The site on PRTRC system protein C asks a binder to satisfy two kinds of chemistry at once. An extended N-terminal segment and the neighboring strands offer hydrophobic side chains to cover, but among them lie backbone groups and acidic residues that need polar partners once water is displaced.

Target sequence: MLLATQLERIFIFIDNGQEIRLTDPEPKWSVEVVMNFYANTYPILTTSKVSAPKIKDDAVEYRFESVIGTKG

Starting minibinder, 89 residues: SPISPEEFEAEMSPEGKAVLARMFRDMLAVRDKYMKIKKISKKQRREAFREFREVRRDHFDELLDKGLIVDEEVNIVVRLMLSIVAPFQ

Computed backbone of the complex, before any changes:
């Protein structure tokens, strides 16, 4: 199928200067639950906020933005 | 919210309805442009779907940025658009 009939969620954050893209572990989870799930692997997500989503290609893209060190 | 596409569209604000109408219009324009081609090539088909995605992205970004829809409603709107692209799928 050339266009998705349903857009899946993708989660993005910056860790050590590198953009990390994560797939959706469970479609039924809220975005905050997803962030908490991944915080077990990426501790920076413990102090991050979810930004408003954007549509990119065939996905709903969420950014997790750290409130510590993002202002440079 | 778990409402029908028809109920969802009826409950949109006037501004939300206007953005949705523009998206429908622009999607139909892309469809009409490529439906004129007698024997569409693989390259032309990819170009058509790139244009469909660009129209969709631009209008969804507006809908979400202005709070005219919430993220749970994105796939309702996706389903409303599918009949427009069906000839190419």
């Amino acid at each position: 199928m050339l266009l998705a009939t349903q857009l899946e969620r993708i989660f993005i954050f910056i860790d050590n200067g590198q953009e990390i893209r994560l797939t959706d572990p469970e479609p039924k989870w809220s975005v905050e639950v997803v962030m908490n799930f991944y915080a077990n692997t990426y501790p920076i997500l413990t102090t991050s906020k979810v930004s408003a989503p954007k549509i990119k290609d065939d996905a709903v893209e969420y950014r997790f933005e750290s409130v510590i060190g993002t202002k440079g | 919210s778990p409402i029908s596409p028809e109920e969802f569209e009826a409950e949109m604000s006037p501004e939300g309805k206007a953005v949705l109408a523009r998206m429908f219009r622009d999607m139909l324009a892309v469809r009409d442009k490529y439906m004129k081609i007698k024997k569409i090539s693989k390259k032309q088909r990819r170009e058509a779907f790139r244009e469909f995605r660009e129209v969709r992205r631009d209008h969804f970004d507006e809908l979400l940025d202005k709070g005219l829809i919430v993220d749970e409603e994105v796939n309702i709107v996706v389903r409303l658009m599918l009949s427009i692209v069906a000839p190419f799928q």

The binder's third and fourth helices face the target's N-terminal residues through L7 and its stretch from P53 to Y62. Structures and outcomes are computed, not measured, with each effect read from how the predicted interfaces score against one another. Every mutation is in the binder, and each mutant is built on and compared with the working design, the best so far.

We begin with R45L and R57I in helix 3, replacing arginines that only graze target L2 and I55, respectively. The pair is predicted to impair binding, and the mutant cannot be placed reliably on the target. Such light contacts hardly explain the loss, and neither mutation can be singled out.

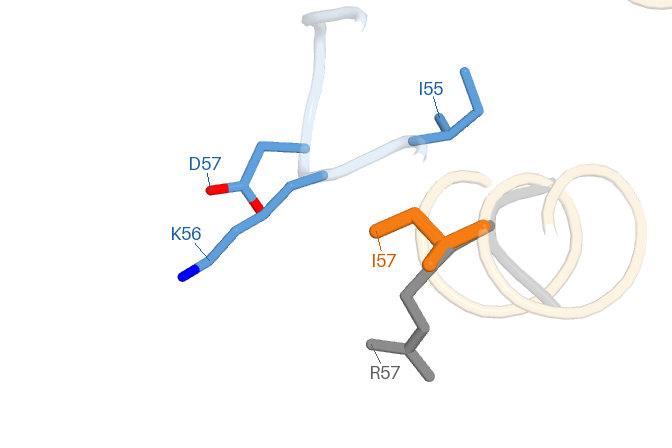
R57I overlaid on the earlier design's pose, with the old side chain in gray, the new one in orange, and target I55, K56 and D57 in blue. The close-ups each come from a single predicted structure, whose polar contacts are dashed; the discussion ignores those that don't recur across predictions.

R56Y changes a helix 3 arginine that forms a salt bridge with target D58 and hydrogen-bonds to the backbone of target D57. The calculation disfavors it and leaves the binding geometry uncertain. Tyrosine has no positive charge to offer this acidic loop, which is the likely trouble.

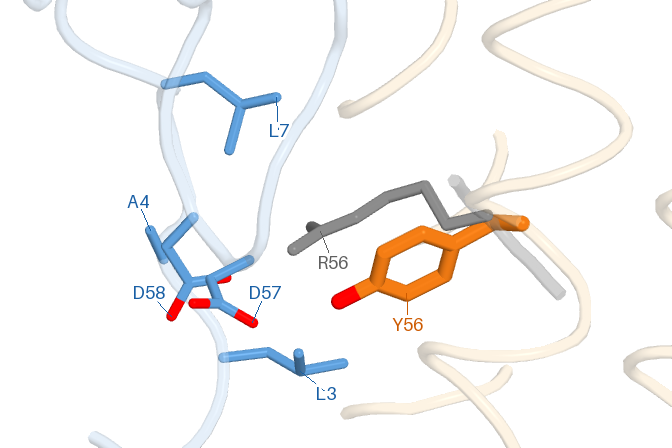
R56Y overlaid on the earlier pose, with target L3, A4, L7, D57 and D58.

In helix 4, D71P replaces an aspartate that lies against target Y62 and hydrogen-bonds to it. This is predicted to improve binding, and the mutant becomes the working design. The proline rests against target P53 instead. A compact nonpolar contact may be worth more here than a hydrogen bond from a carboxylate, which is costly to desolvate.

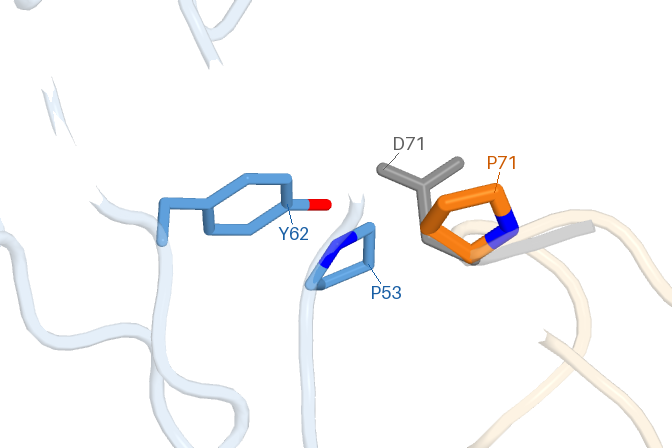
D71P with target P53 and Y62.

F49Q removes a helix 3 ring that covers target M1, L2 and L3. The mutation is predicted to be tolerated, without gain, so F49 stays. Glutamine only brushes those residues, while binder R57 picks up contact with target I55. Close aromatic packing at the target's tip seems dispensable.

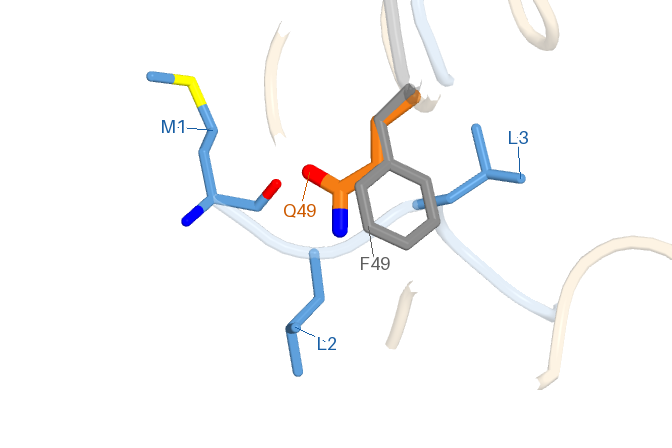
F49Q with target M1, L2 and L3.

L82Q puts an amide where a helix 4 leucine meets target T5. The mutant is inferior by the score. Glutamine still reaches that threonine, but binder F52 loses target L3 as binder R45 gains target L2. The cost may therefore lie in a shift elsewhere in the interface.

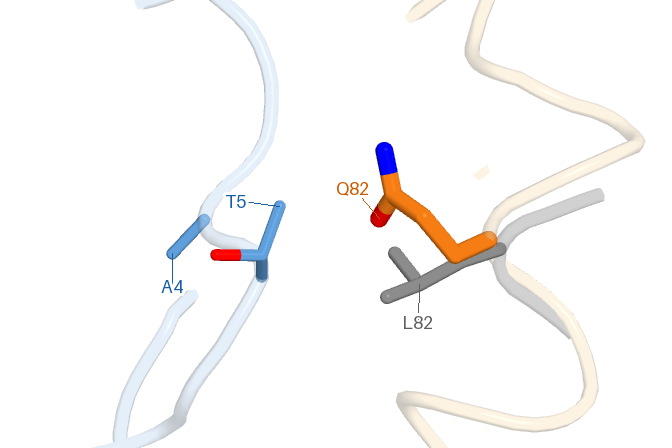
L82Q with target A4 and T5.

N75E alters a helix 4 asparagine that sits against target Q6 and hydrogen-bonds to the backbone of target L7. It is predicted to be severely damaging, and no dependable arrangement of the complex emerges. Glutamate is longer, charged and unable to donate a side-chain hydrogen bond, any of which could spoil the backbone pairing.

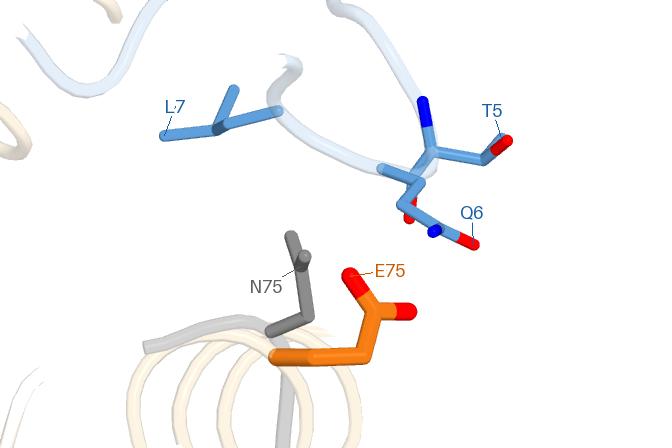
N75E overlaid on the earlier pose, with target T5, Q6 and L7.

L64V with N75Y shortens a helix 3 leucine touching target I55 and puts a ring in place of the amide bonded to target L7. The combination is computed to be strongly unfavorable, with the binder's position unresolved. Lost hydrophobic reach and crowding at the target backbone are both plausible causes.

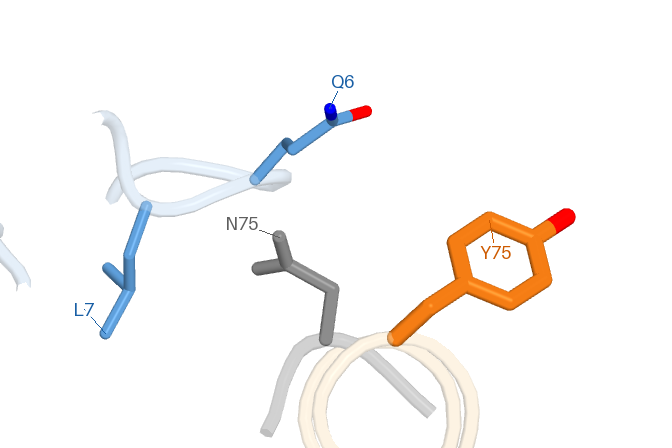
N75Y overlaid on the earlier pose, with target Q6 and L7.

N75Q keeps the amide that meets target Q6 and L7 but adds a methylene beneath it. This is predicted to impair binding greatly, and the mutant has no trustworthy placement. With the functional group unchanged, the inference is that length matters: a backbone hydrogen bond needs the right distance and angle.

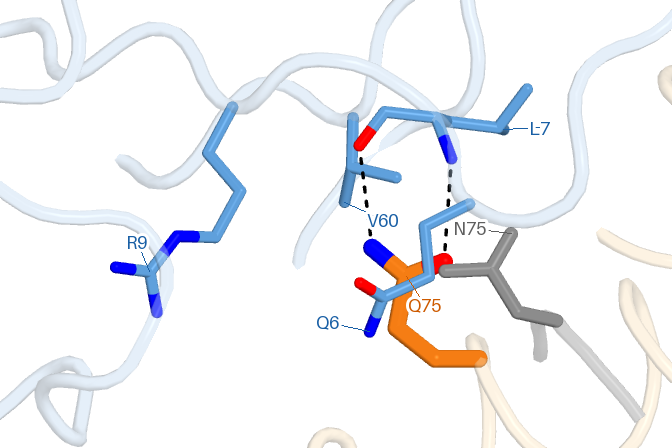
N75Q with target Q6, L7, R9 and V60.

N75Q now comes with Q89S, changing both the partner of target L7 and the C-terminal glutamine that hydrogen-bonds to the backbone of target L3. The mutant is disfavored by the calculation, though less heavily than N75Q alone. Q89S may soften the penalty, but the geometry is too uncertain to say how.

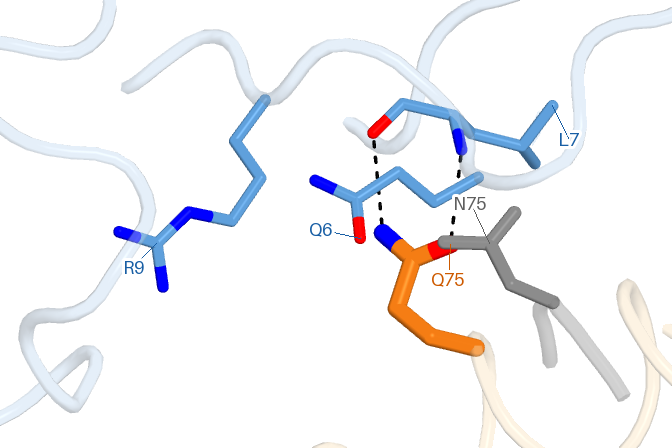
N75Q in the double mutant, with target Q6, L7 and R9.

F49Y adds a hydroxyl to the ring over target M1, L2 and L3, while N75L replaces the amide at target Q6 and L7. The result is far inferior by the score and lacks a settled orientation. Leucine is near asparagine in size but its side chain cannot hydrogen-bond, making it the likelier culprit, although F49Y is not tested alone.

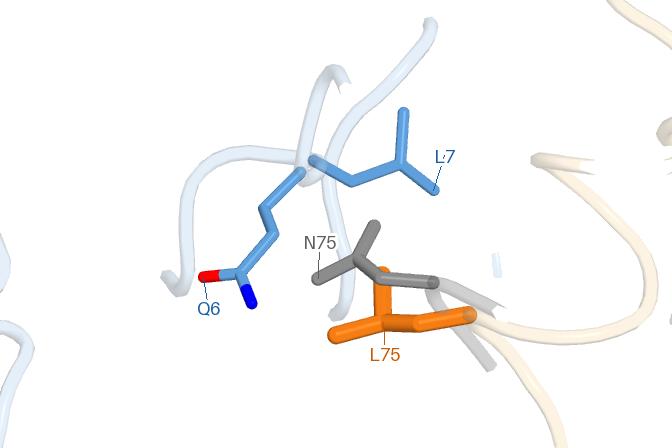
N75L with target Q6 and L7.

R56M and F60I change two helix 3 residues, the arginine engaging target D57 and D58 and the phenylalanine against target I55. Together they are predicted to be highly damaging, and their new contacts cannot be assigned. Loss of the salt bridge would fit with R56Y, but the β-branched isoleucine may also contribute.

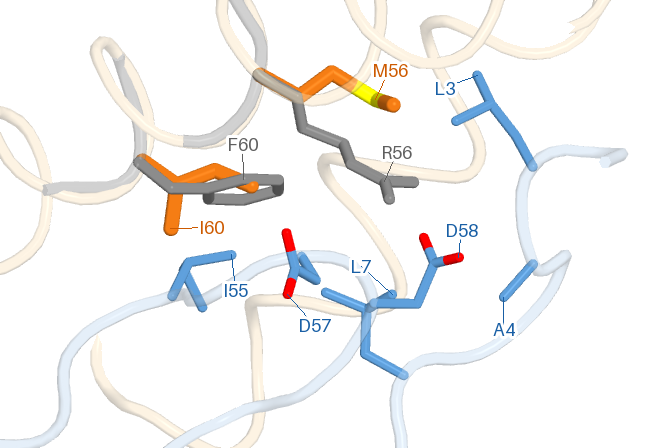
R56M and F60I overlaid on the earlier pose, with target L3, A4, L7, I55, D57 and D58.

D61Y in helix 3 and N75F substitute aromatic rings for side chains that hydrogen-bond to the target backbone at I55 and L7, respectively. The calculation strongly disfavors this mutant and cannot position it with confidence. Both backbone sites probably lose their partners, though the two effects cannot be separated.

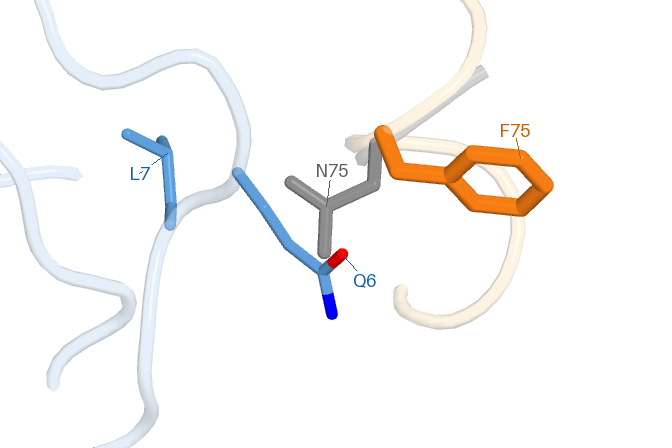
N75F overlaid on the earlier pose, with target Q6 and L7.

R79V replaces a helix 4 arginine that hydrogen-bonds to target Q6 in the working design. It is computed to be very unfavorable, leaving no well-defined complex. Valine lacks arginine's reach and polar tip and is a poorer helix former, so either the contact or the helix could suffer.

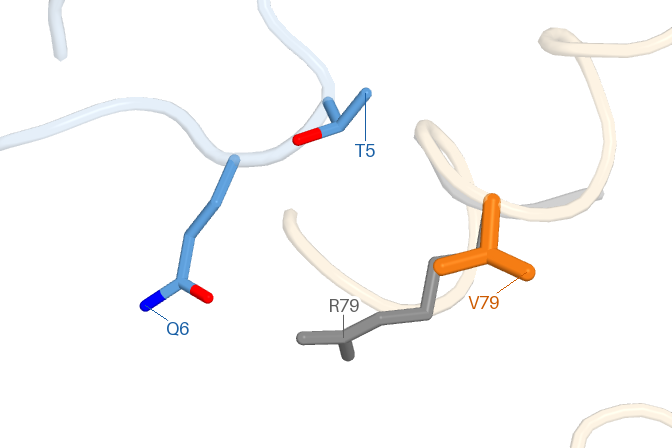
R79V overlaid on the earlier pose, with target T5 and Q6.

L64K exchanges the leucine against target I55 for lysine. The change is predicted to impair binding severely. No reliable contacts are available to inspect, but a charged amine is probably a poor cover for this hydrophobic part of the strand.

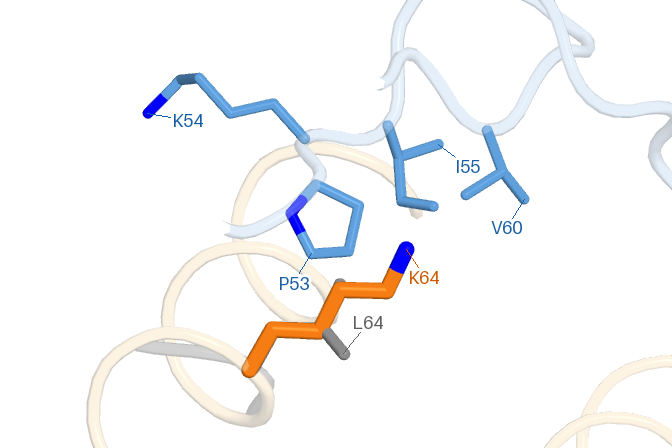
L64K overlaid on the earlier pose, with target P53, K54, I55 and V60.

D61S and N75T put small hydroxyl side chains at the positions bonded to the backbone of target I55 and L7. By the score this mutant is much inferior, and its binding mode is unclear. Both new residues can hydrogen-bond, so polarity alone appears insufficient at one or both sites, perhaps for want of reach.

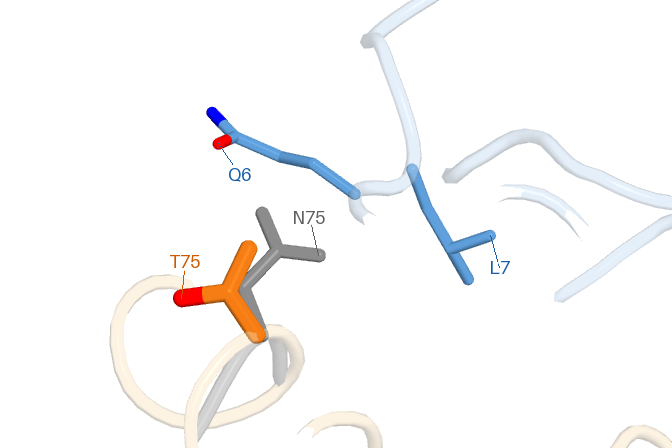
N75T overlaid on the earlier pose, with target Q6 and L7.

L82A trims the leucine on target T5 to a methyl group. Predicted binding is essentially unchanged, and the working design keeps L82. Alanine makes no persistent target contact, suggesting that the leucine's packing contributes little.

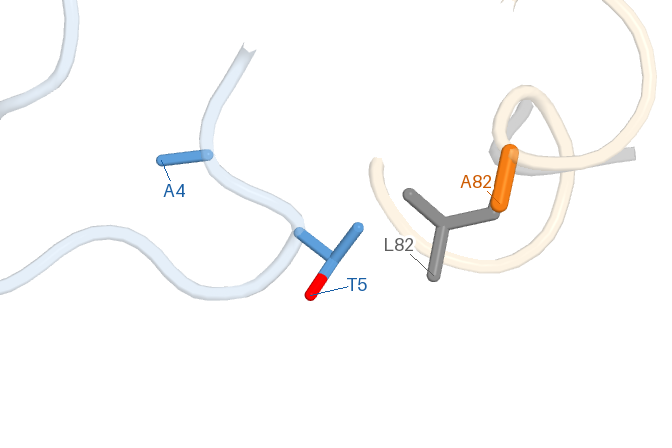
L82A with target A4 and T5.

D61Q swaps the aspartate bonded to the backbone of target I55 for a longer, neutral amide. It is predicted to be advantageous and is carried forward. Glutamine hydrogen-bonds to the backbone of both target P53 and I55 and lies along target K54. An amide can donate as well as accept, which probably suits this exposed backbone. Elsewhere, binder R45 and R57 gain contact with target L2 and I55, respectively, while binder V74 loses target I55.

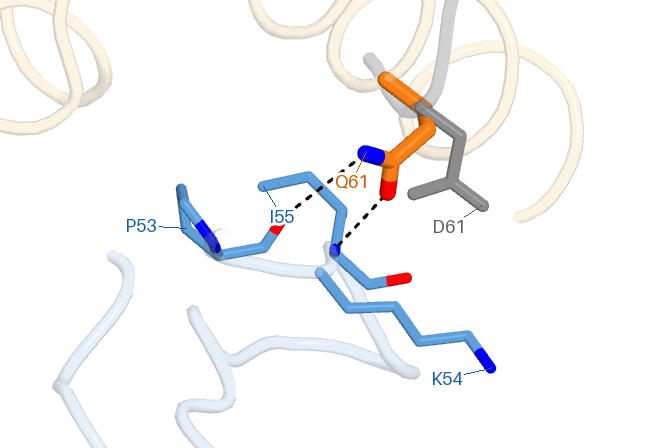
D61Q with target P53, K54 and I55.

F60L and P71A replace the ring against target I55 and the proline against target P53. The pair is predicted to improve binding greatly, and both enter the working design. Each new residue keeps its predecessor's partner, and binder V74 regains target I55. Smaller side chains may let the helices settle more snugly, or alanine may relax helix 4, but neither mutation can take the credit alone.

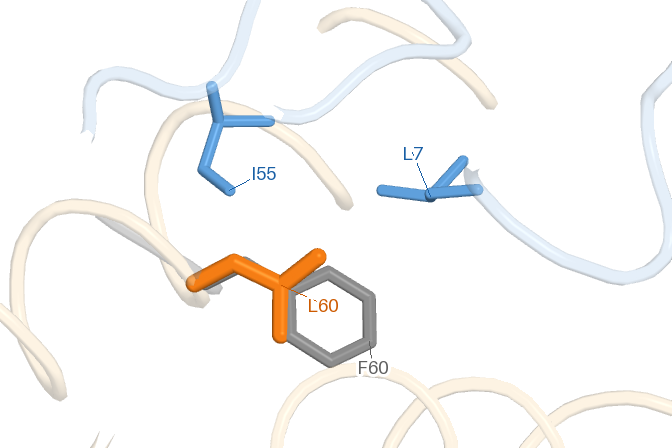
F60L with target L7 and I55.

P2N and L82Q change a binder loop proline with no lasting target contact and the leucine beside target T5. The calculation is indifferent to the pair, and neither is kept. Binder N2 stays clear of the interface, Q82 still touches target T5, and binder V74 gains target V60. The earlier penalty for L82Q thus seems to depend on the surrounding sequence.

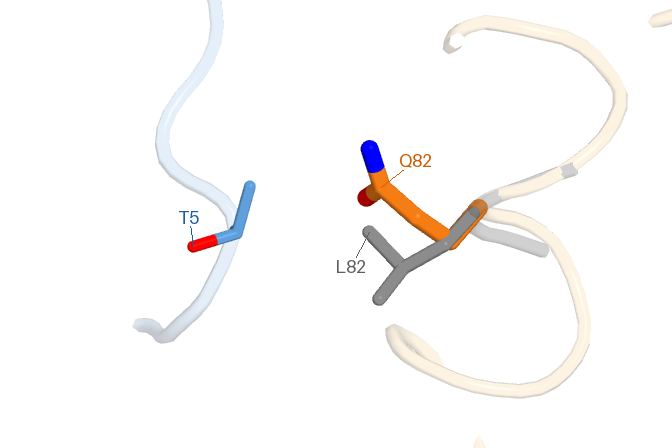
L82Q with target T5.

The best design overall carries F60L, D61Q and D71A, the last reached by way of proline. It is far superior to the start by the score, and its interface is predicted with confidence.

Final sequence: SPISPEEFEAEMSPEGKAVLARMFRDMLAVRDKYMKIKKISKKQRREAFREFREVRRDHLQELLDKGLIVAEEVNIVVRLMLSIVAPFQ

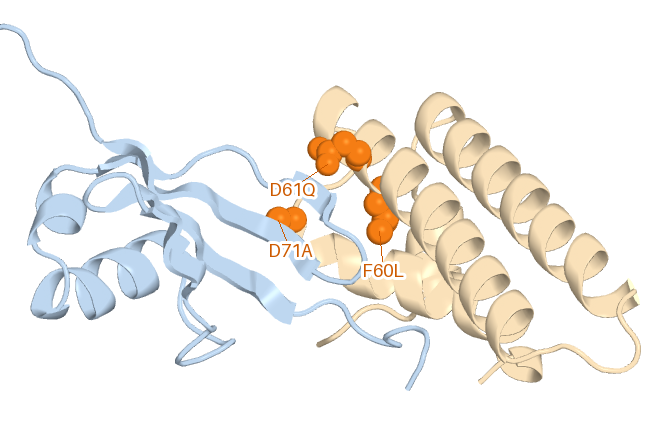
The final complex, with the target in pale blue, the binder in pale orange, and side chains that differ from the start as orange spheres.

The predictions favor a binder that meets this target's backbone with amides of suitable length: glutamine at 61 for target P53 and I55, and asparagine at 75 for target L7. Every mutant lacking N75 is disfavored, even with glutamine in its place. They also favor keeping arginine at 56, opposite target D58, and at 79, although the latter's hydrogen bond to target Q6 is absent from the final model.

Around target P53 and I55, the preferred surface is nonpolar and moderate in size, supplied by binder L60, L64, A71 and V74. Binder F52, R53, V78 and V85 also line the site but are untested, while positions 49 and 82 allow some latitude. The calculations argue against a charge like lysine's at 64, aspartate at 71, exchanging R45 and R57 together for hydrophobic residues, and giving up R56, N75 or R79.